User: The target is a four-helix bundle protein from Mucilaginibacter.

Target sequence: MAARTKRFFSELDKRELLNDLKLCRDACIRTLAKAPIQGNVYKGAHRLINEVDTMAECLTGDRKHLHQKQHST

Starting binder: SAKEFKEFIIQLLAVLRYMKDGAISSKEFLEIMRAIGKEYRKLMDEGPISGEVDPKLLEIAEKAINGVDKLDSDDEMKSFADGILKEAKENNQ

Modelled complex:
Amino acid sequence: MAARTKRFFSELDKRELLNDLKLCRDACIRTLAKAPIQGNVYKGAHRLINEVDTMAECLTGDRKHLHQKQHST
Amino acid sequence: SAKEFKEFIIQLLAVLRYMKDGAISSKEFLEIMRAIGKEYRKLMDEGPISGEVDPKLLEIAEKAINGVDKLDSDDEMKSFADGILKEAKENNQ
């Protein structure tokens, strides 16, 4: 009933986007462990991590949604 | 150079902030800090850093890089990162 036809972003749409954002985020974190720290790829990985967390906040209200959940209650 | 060292410090502090804020896991933090440590050692081995490098920033970098190997839990790593960040903020005065 709350779902509307005007502009609708379903729970499935949200879940699929969050899954893809998590994959991107994980790749960026791996990049921080490999790329030269003063290089553009390293700096770009930092920016992407922050933008992904911003999007997670937009989608869920919680910037920490994609953070390591097993260790933070 | 002193410029390279200052940029290195900025990136180190950014990673510490990730750990303090819980943006990365403790395993990810350790991997990144060890990689940063290897780059730090190469920077120090390639020649003397110019005399314009703040000795307190050198101390902070050494403390951060050498201290991570003693950390075992998320709480320890968050507290460690927070402590280094506070020390760096106090030095910026």

Expert: Every structure and outcome here is computed by a prediction model, with no binding measured.

User: Does the binder variant Glu31→Lys/Asp74→Phe show enhanced affinity over the starting sequence?

Expert: No, predicted affinity is comparable. Lys31 settles against target Ala33, and Phe74 against target Gln70 and His71, where the old side chains only grazed the surface. The added contact brings no evident gain, so neither mutation is kept.

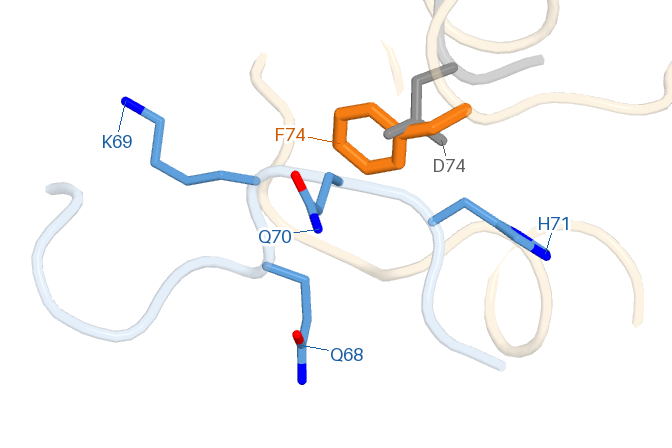
Asp74→Phe beside target Gln70 and His71, with the old side chain gray, the new one orange and target residues blue. Throughout, dashed lines are the polar contacts of just the one model drawn; the discussion ignores those that don't recur across predictions.

User: Does Ile32→Tyr/Ile36→Gln weaken or strengthen the binder's grip?

Expert: It greatly weakens the predicted grip, leaving no reliable pose. In the parent sequence, these helix 2 isoleucines cover target Leu32, Ala33 and Ile37. Bulkier or more polar replacements may fit that hydrophobic patch poorly.

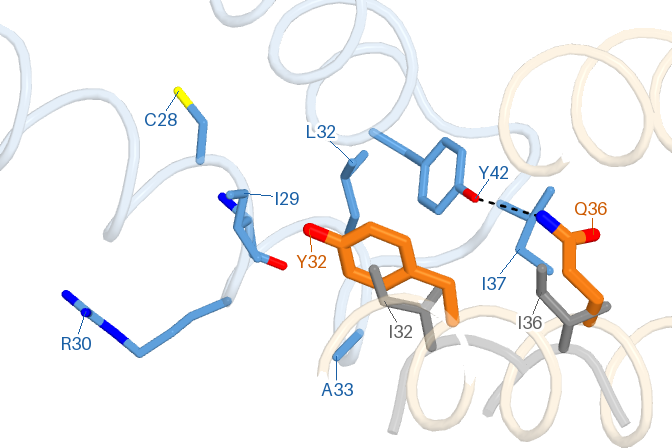
Ile32→Tyr/Ile36→Gln with target Leu32, Ala33 and Ile37.

User: Evaluate Ala23→Arg/Glu39→Arg: better binder, worse or equivalent?

Expert: A far worse binder is predicted, with no trustworthy placement. Ala23, in a loop, hydrogen-bonds through its backbone to target Arg25, while Glu39 rests on target Ile37. Arginine could crowd the loop or repel Arg25, though either mutation may be responsible.

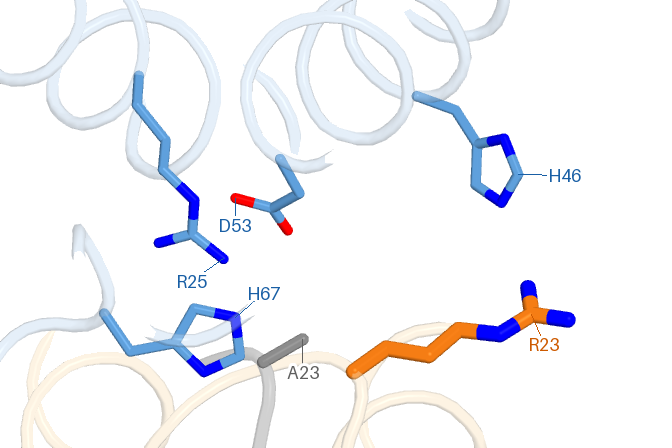
Ala23→Arg near target Arg25 and His67.

User: Choose a label for Ala14→Gly/Ile36→His: beneficial, detrimental or neutral.

Expert: Beneficial in the prediction, and this becomes the parent sequence. His36 keeps isoleucine's contact with target Ile37 and adds packing and a hydrogen bond to target Tyr42. Gly14, like alanine, only brushes target His46. A ring that both packs and hydrogen-bonds plausibly explains the gain, although the mutations are not separated.

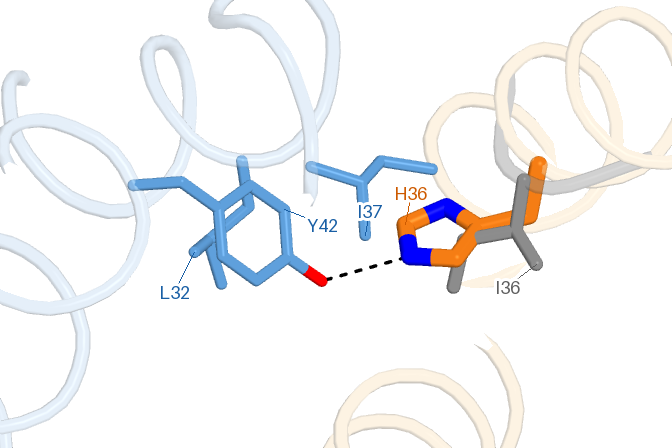
Ile36→His with target Leu32, Ile37 and Tyr42.

User: Does Phe8→Tyr/Gln11→Arg bind less or more avidly than the parent sequence?

Expert: Much less avidly, as modelled. In helix 1, Arg11 retains glutamine's contacts with target Ile37 and Tyr42 and adds a hydrogen bond to Ile37's backbone. However, Tyr8 scarcely reaches Ile37, where phenylalanine packed. Binder Glu7 also loses its salt bridge to target Lys43, and His36 its packing on Tyr42. Together, these losses may outweigh the new bond.

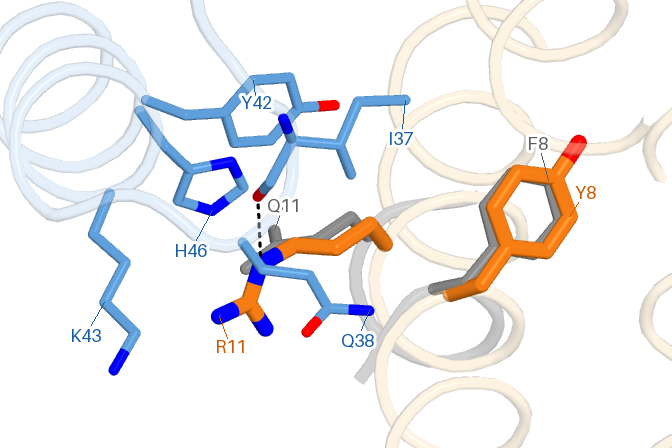
Phe8→Tyr/Gln11→Arg near target Ile37, Tyr42 and Lys43.

User: Does Phe8→Tyr/Ile9→Phe enhance affinity?

Expert: No, predicted affinity is diminished. Tyr8 lies against target Ile37 as phenylalanine did, and neither residue at position 9 steadily touches the target. Binder His36 stops packing against target Tyr42, which suggests an indirect disturbance.

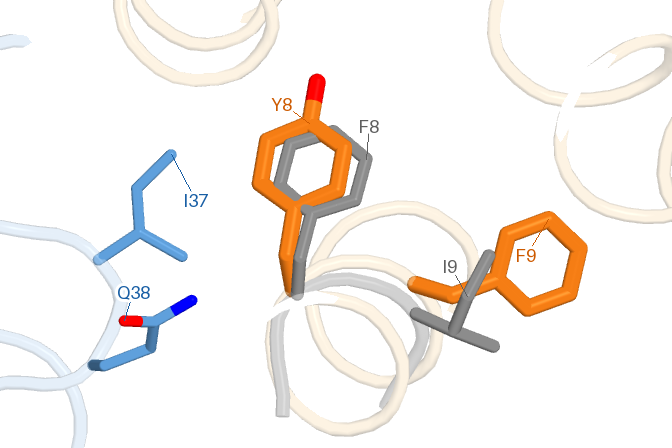
Phe8→Tyr/Ile9→Phe with target Ile37 and Gln38.

User: Does Ala35→Met/Lys78→Leu loosen or tighten the grip?

Expert: It is predicted to loosen it. Met35 meets target Ala33 just as alanine did, and position 78 in helix 4 remains without steady contact. Binder Gly22 even gains a backbone hydrogen bond with target Gln68, so the contacts do not explain the decline.

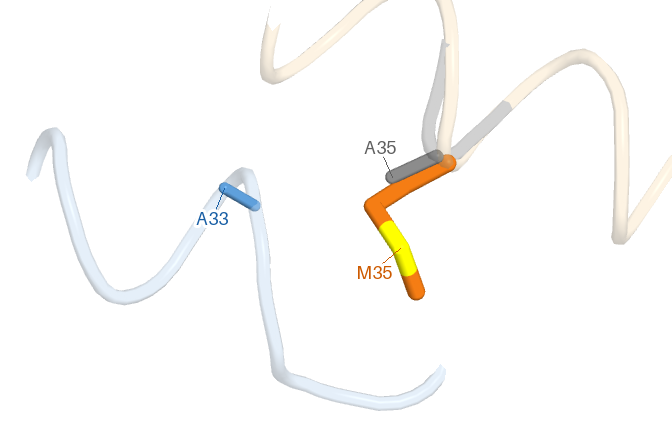
Ala35→Met beside target Ala33.

User: Is Glu7→Phe/Phe8→Trp a better, worse or equivalent binder?

Expert: Worse, by prediction. Glu7 packs against target Gln38 and forms a salt bridge with target Lys43, whereas Phe7 hardly touches either. Trp8 preserves the contact with target Ile37, and binder Glu4 gains packing on Gln38, but these apparently cannot compensate.

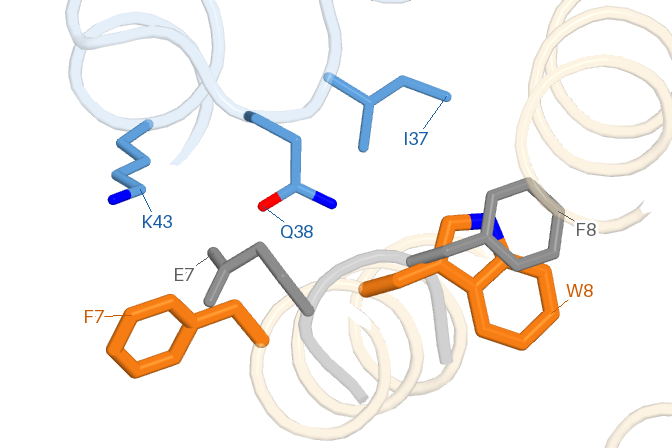
Glu7→Phe/Phe8→Trp with target Ile37, Gln38 and Lys43.

User: Is Ala23→Leu/Glu28→Asp beneficial, detrimental or neutral?

Expert: Strongly detrimental in the model, which finds no dependable pose. In the parent sequence, Ala23 sits against target His67 and bonds to target Arg25, while Glu28 lies on target Ile29. Leucine may overfill the loop's space, and the shorter aspartate may sacrifice packing while keeping a negative charge near target Asp26.

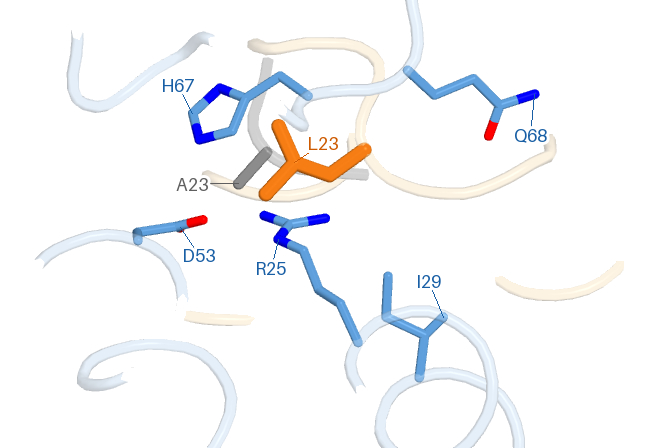
Ala23→Leu near target Arg25, Ile29 and His67.

User: Does Gln11→Val/Tyr18→His bind less or more avidly?

Expert: Far less avidly, according to the prediction, and its placement is uncertain. Gln11 covers target Ile37 and Tyr42. Tyr18 spans target Leu32, His46 and Ile49, hydrogen-bonding to His46's side chain and backbone. Shortening both residues may remove too much support from helix 1.

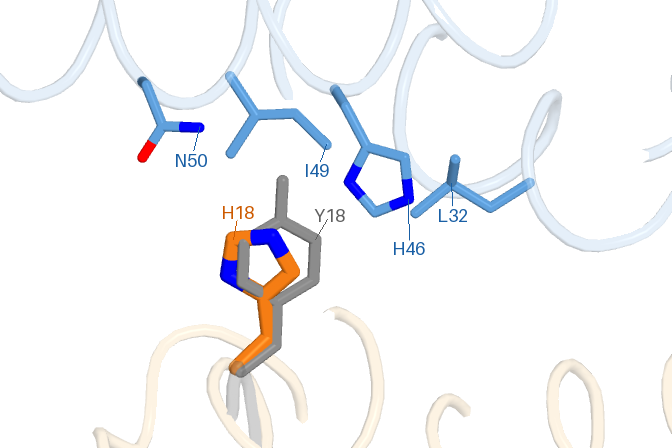
Tyr18→His, overlaid on the parent's pose, with target Leu32, His46 and Ile49.

User: Does Ala23→Tyr/His36→Ile show enhanced affinity?

Expert: No, predicted affinity is sharply diminished. Ile36 keeps target Ile37 but gives up histidine's contacts with target Tyr42. Tyr23 reaches target Arg63 and makes backbone hydrogen bonds to target Arg25 and His67, but the pose shifts. Despite new contacts elsewhere, binder Glu7 loses its salt bridge, and Tyr18 loses its packing on target Leu32 and a bond to target His46. The large loop residue may be displacing the binder.

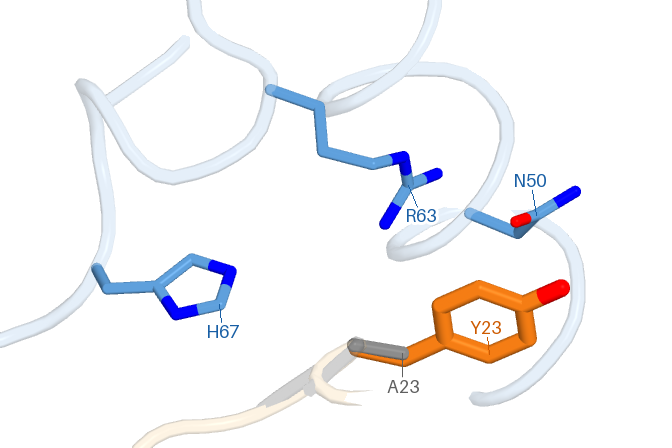
Ala23→Tyr near target Arg63 and His67, with the old binder overlaid on the new pose.

User: Does Glu7→Lys/Glu31→Arg weaken or strengthen the grip?

Expert: It weakens the modelled grip. Arg31 gains packing on target Ala33, but Lys7 replaces the salt bridge to target Lys43 with a like charge. Repulsion with no compensating bond is the likely cost.

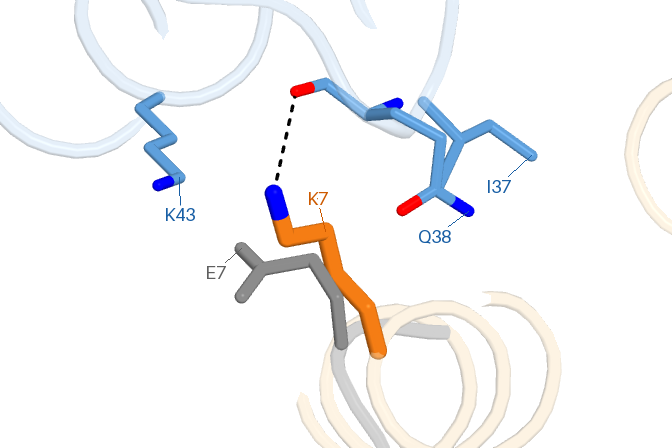
Glu7→Lys near target Gln38 and Lys43.

User: Evaluate Gln11→Asn/Gly22→Asn: better, worse or equivalent?

Expert: Far worse in the prediction, with no convincing pose. Asparagine may be too short to reproduce Gln11's packing on target Ile37 and Tyr42. Gly22 only skims target His67 and Gln68, but its loop may depend on glycine's flexibility.

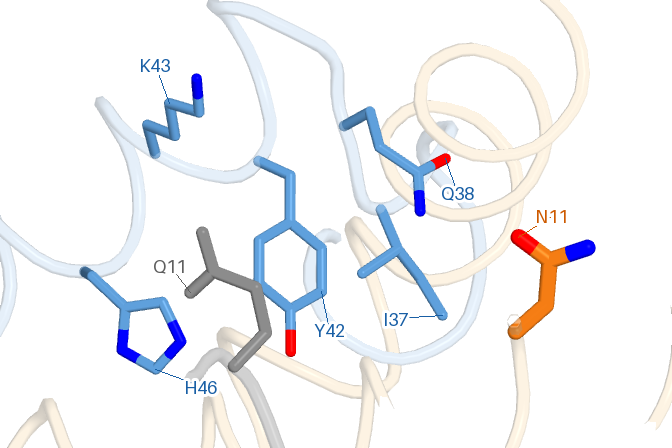
Gln11→Asn, overlaid on the parent's pose, with target Ile37 and Tyr42.

User: Which label fits Phe8→Tyr/Tyr18→Leu: beneficial, detrimental or neutral?

Expert: Beneficial, as computed, and both mutations enter the parent sequence. Tyr8 maintains packing on target Ile37. Leu18 touches only target His46, giving up tyrosine's hydrogen bonds and its reach to target Leu32 and Ile49, while binder Ser25 leaves target Gln68. These contacts do not explain the gain. Tyr8 appears in earlier losing pairs, which points tentatively to leucine.

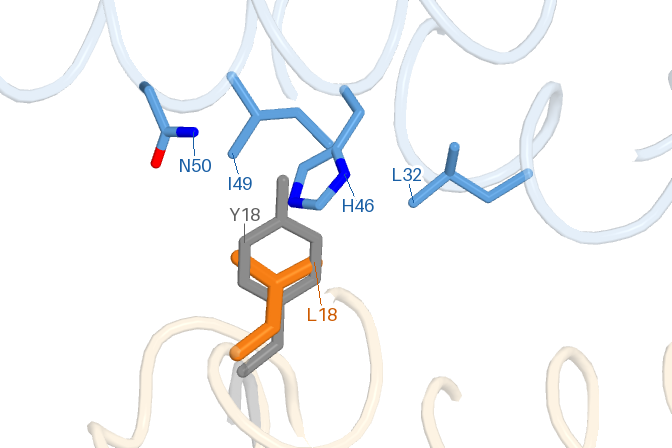
Tyr18→Leu with target Leu32, His46 and Ile49.

User: Does Lys6→Pro/Gln11→Arg bind less or more avidly than the parent sequence?

Expert: More avidly, in the model, so this is the new parent sequence. Position 6 has no steady target contact before or after. Arg11 extends glutamine's packing on target Ile37 and Tyr42 to Gln38 and Lys43, and hydrogen-bonds to the backbone of target Ile37 and Gly39. That may outweigh the like charge of Lys43, the loss of binder Glu7's salt bridge and Ala35's lost packing on target Ala33. Arg11 fares badly in the earlier trial with Tyr18 and Lys6 present, so context appears to matter.

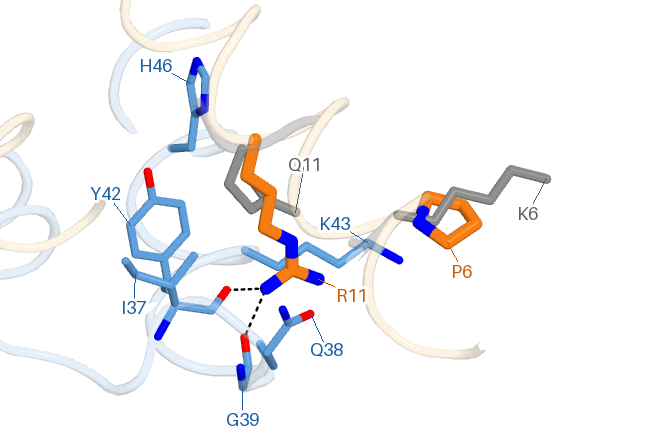
Lys6→Pro/Gln11→Arg with target Ile37, Gly39, Tyr42 and Lys43.

User: Does Arg11→Ser/Glu31→Leu enhance affinity?

Expert: No, computed affinity is diminished. Ser11 keeps the bond to target Ile37's backbone and the packing on target Tyr42, but loses arginine's other contacts. Leu31, like glutamate, just grazes target Ala33. Binder Glu7 regains its salt bridge, yet that seems worth less than arginine's reach.

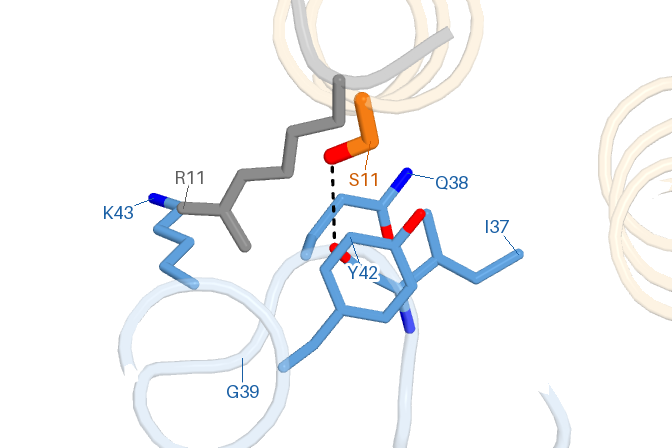
Arg11→Ser with target Ile37, Gly39, Tyr42 and Lys43.

User: Does Ile24→Val/Ile32→Thr weaken or strengthen the grip?

Expert: It severely weakens the predicted grip, and no credible pose emerges. Ile24 in the loop covers target Ile29, while Ile32 covers target Leu32 and Ala33. Both replacements are smaller, and threonine is polar, so this hydrophobic patch is probably left underfilled.

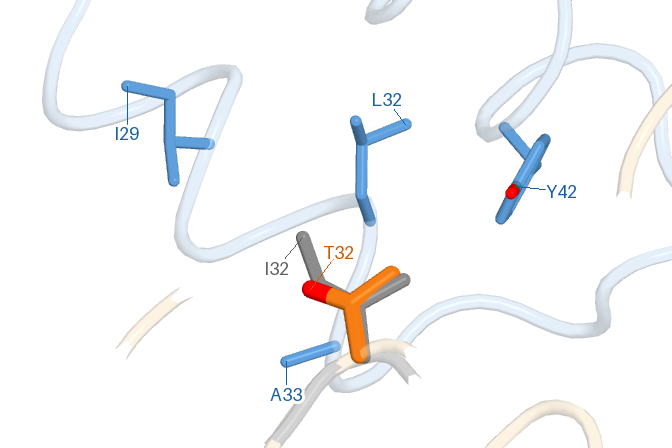
Ile32→Thr, overlaid on the parent's pose, with target Ile29, Leu32 and Ala33.

User: Which design is best overall, and what does this target want?

Expert: The best carries Lys6→Pro/Phe8→Tyr/Gln11→Arg/Ala14→Gly/Tyr18→Leu/Ile36→His. It ranks far above the start, with a confidently predicted interface.

Final binder: SAKEFPEYIIRLLGVLRLMKDGAISSKEFLEIMRAHGKEYRKLMDEGPISGEVDPKLLEIAEKAINGVDKLDSDDEMKSFADGILKEAKENNQ

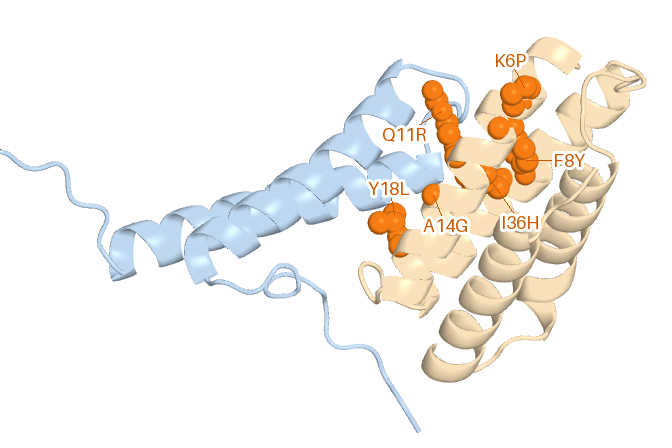
The final complex, with the target pale blue, the binder pale orange and side chains that differ from the start as orange spheres.

The predictions favor isoleucines at binder positions 24 and 32, covering target Ile29, Leu32 and Ala33. Around target Ile37 and Tyr42, they favor side chains that both pack and hydrogen-bond: histidine at 36 and, in the final background, arginine at 11, reaching the target's loop backbone. Leucine suits position 18, against target His46, and a small alanine suits 23, whose backbone bonds to target Arg25.

They disfavor bulky residues at 23, short ones at 11, tyrosine or threonine at 32, and replacing Glu7 with lysine or phenylalanine. Extra contact from positions 31 and 74 shows no predicted benefit. Because every trial pairs two mutations, each single-position preference remains an inference.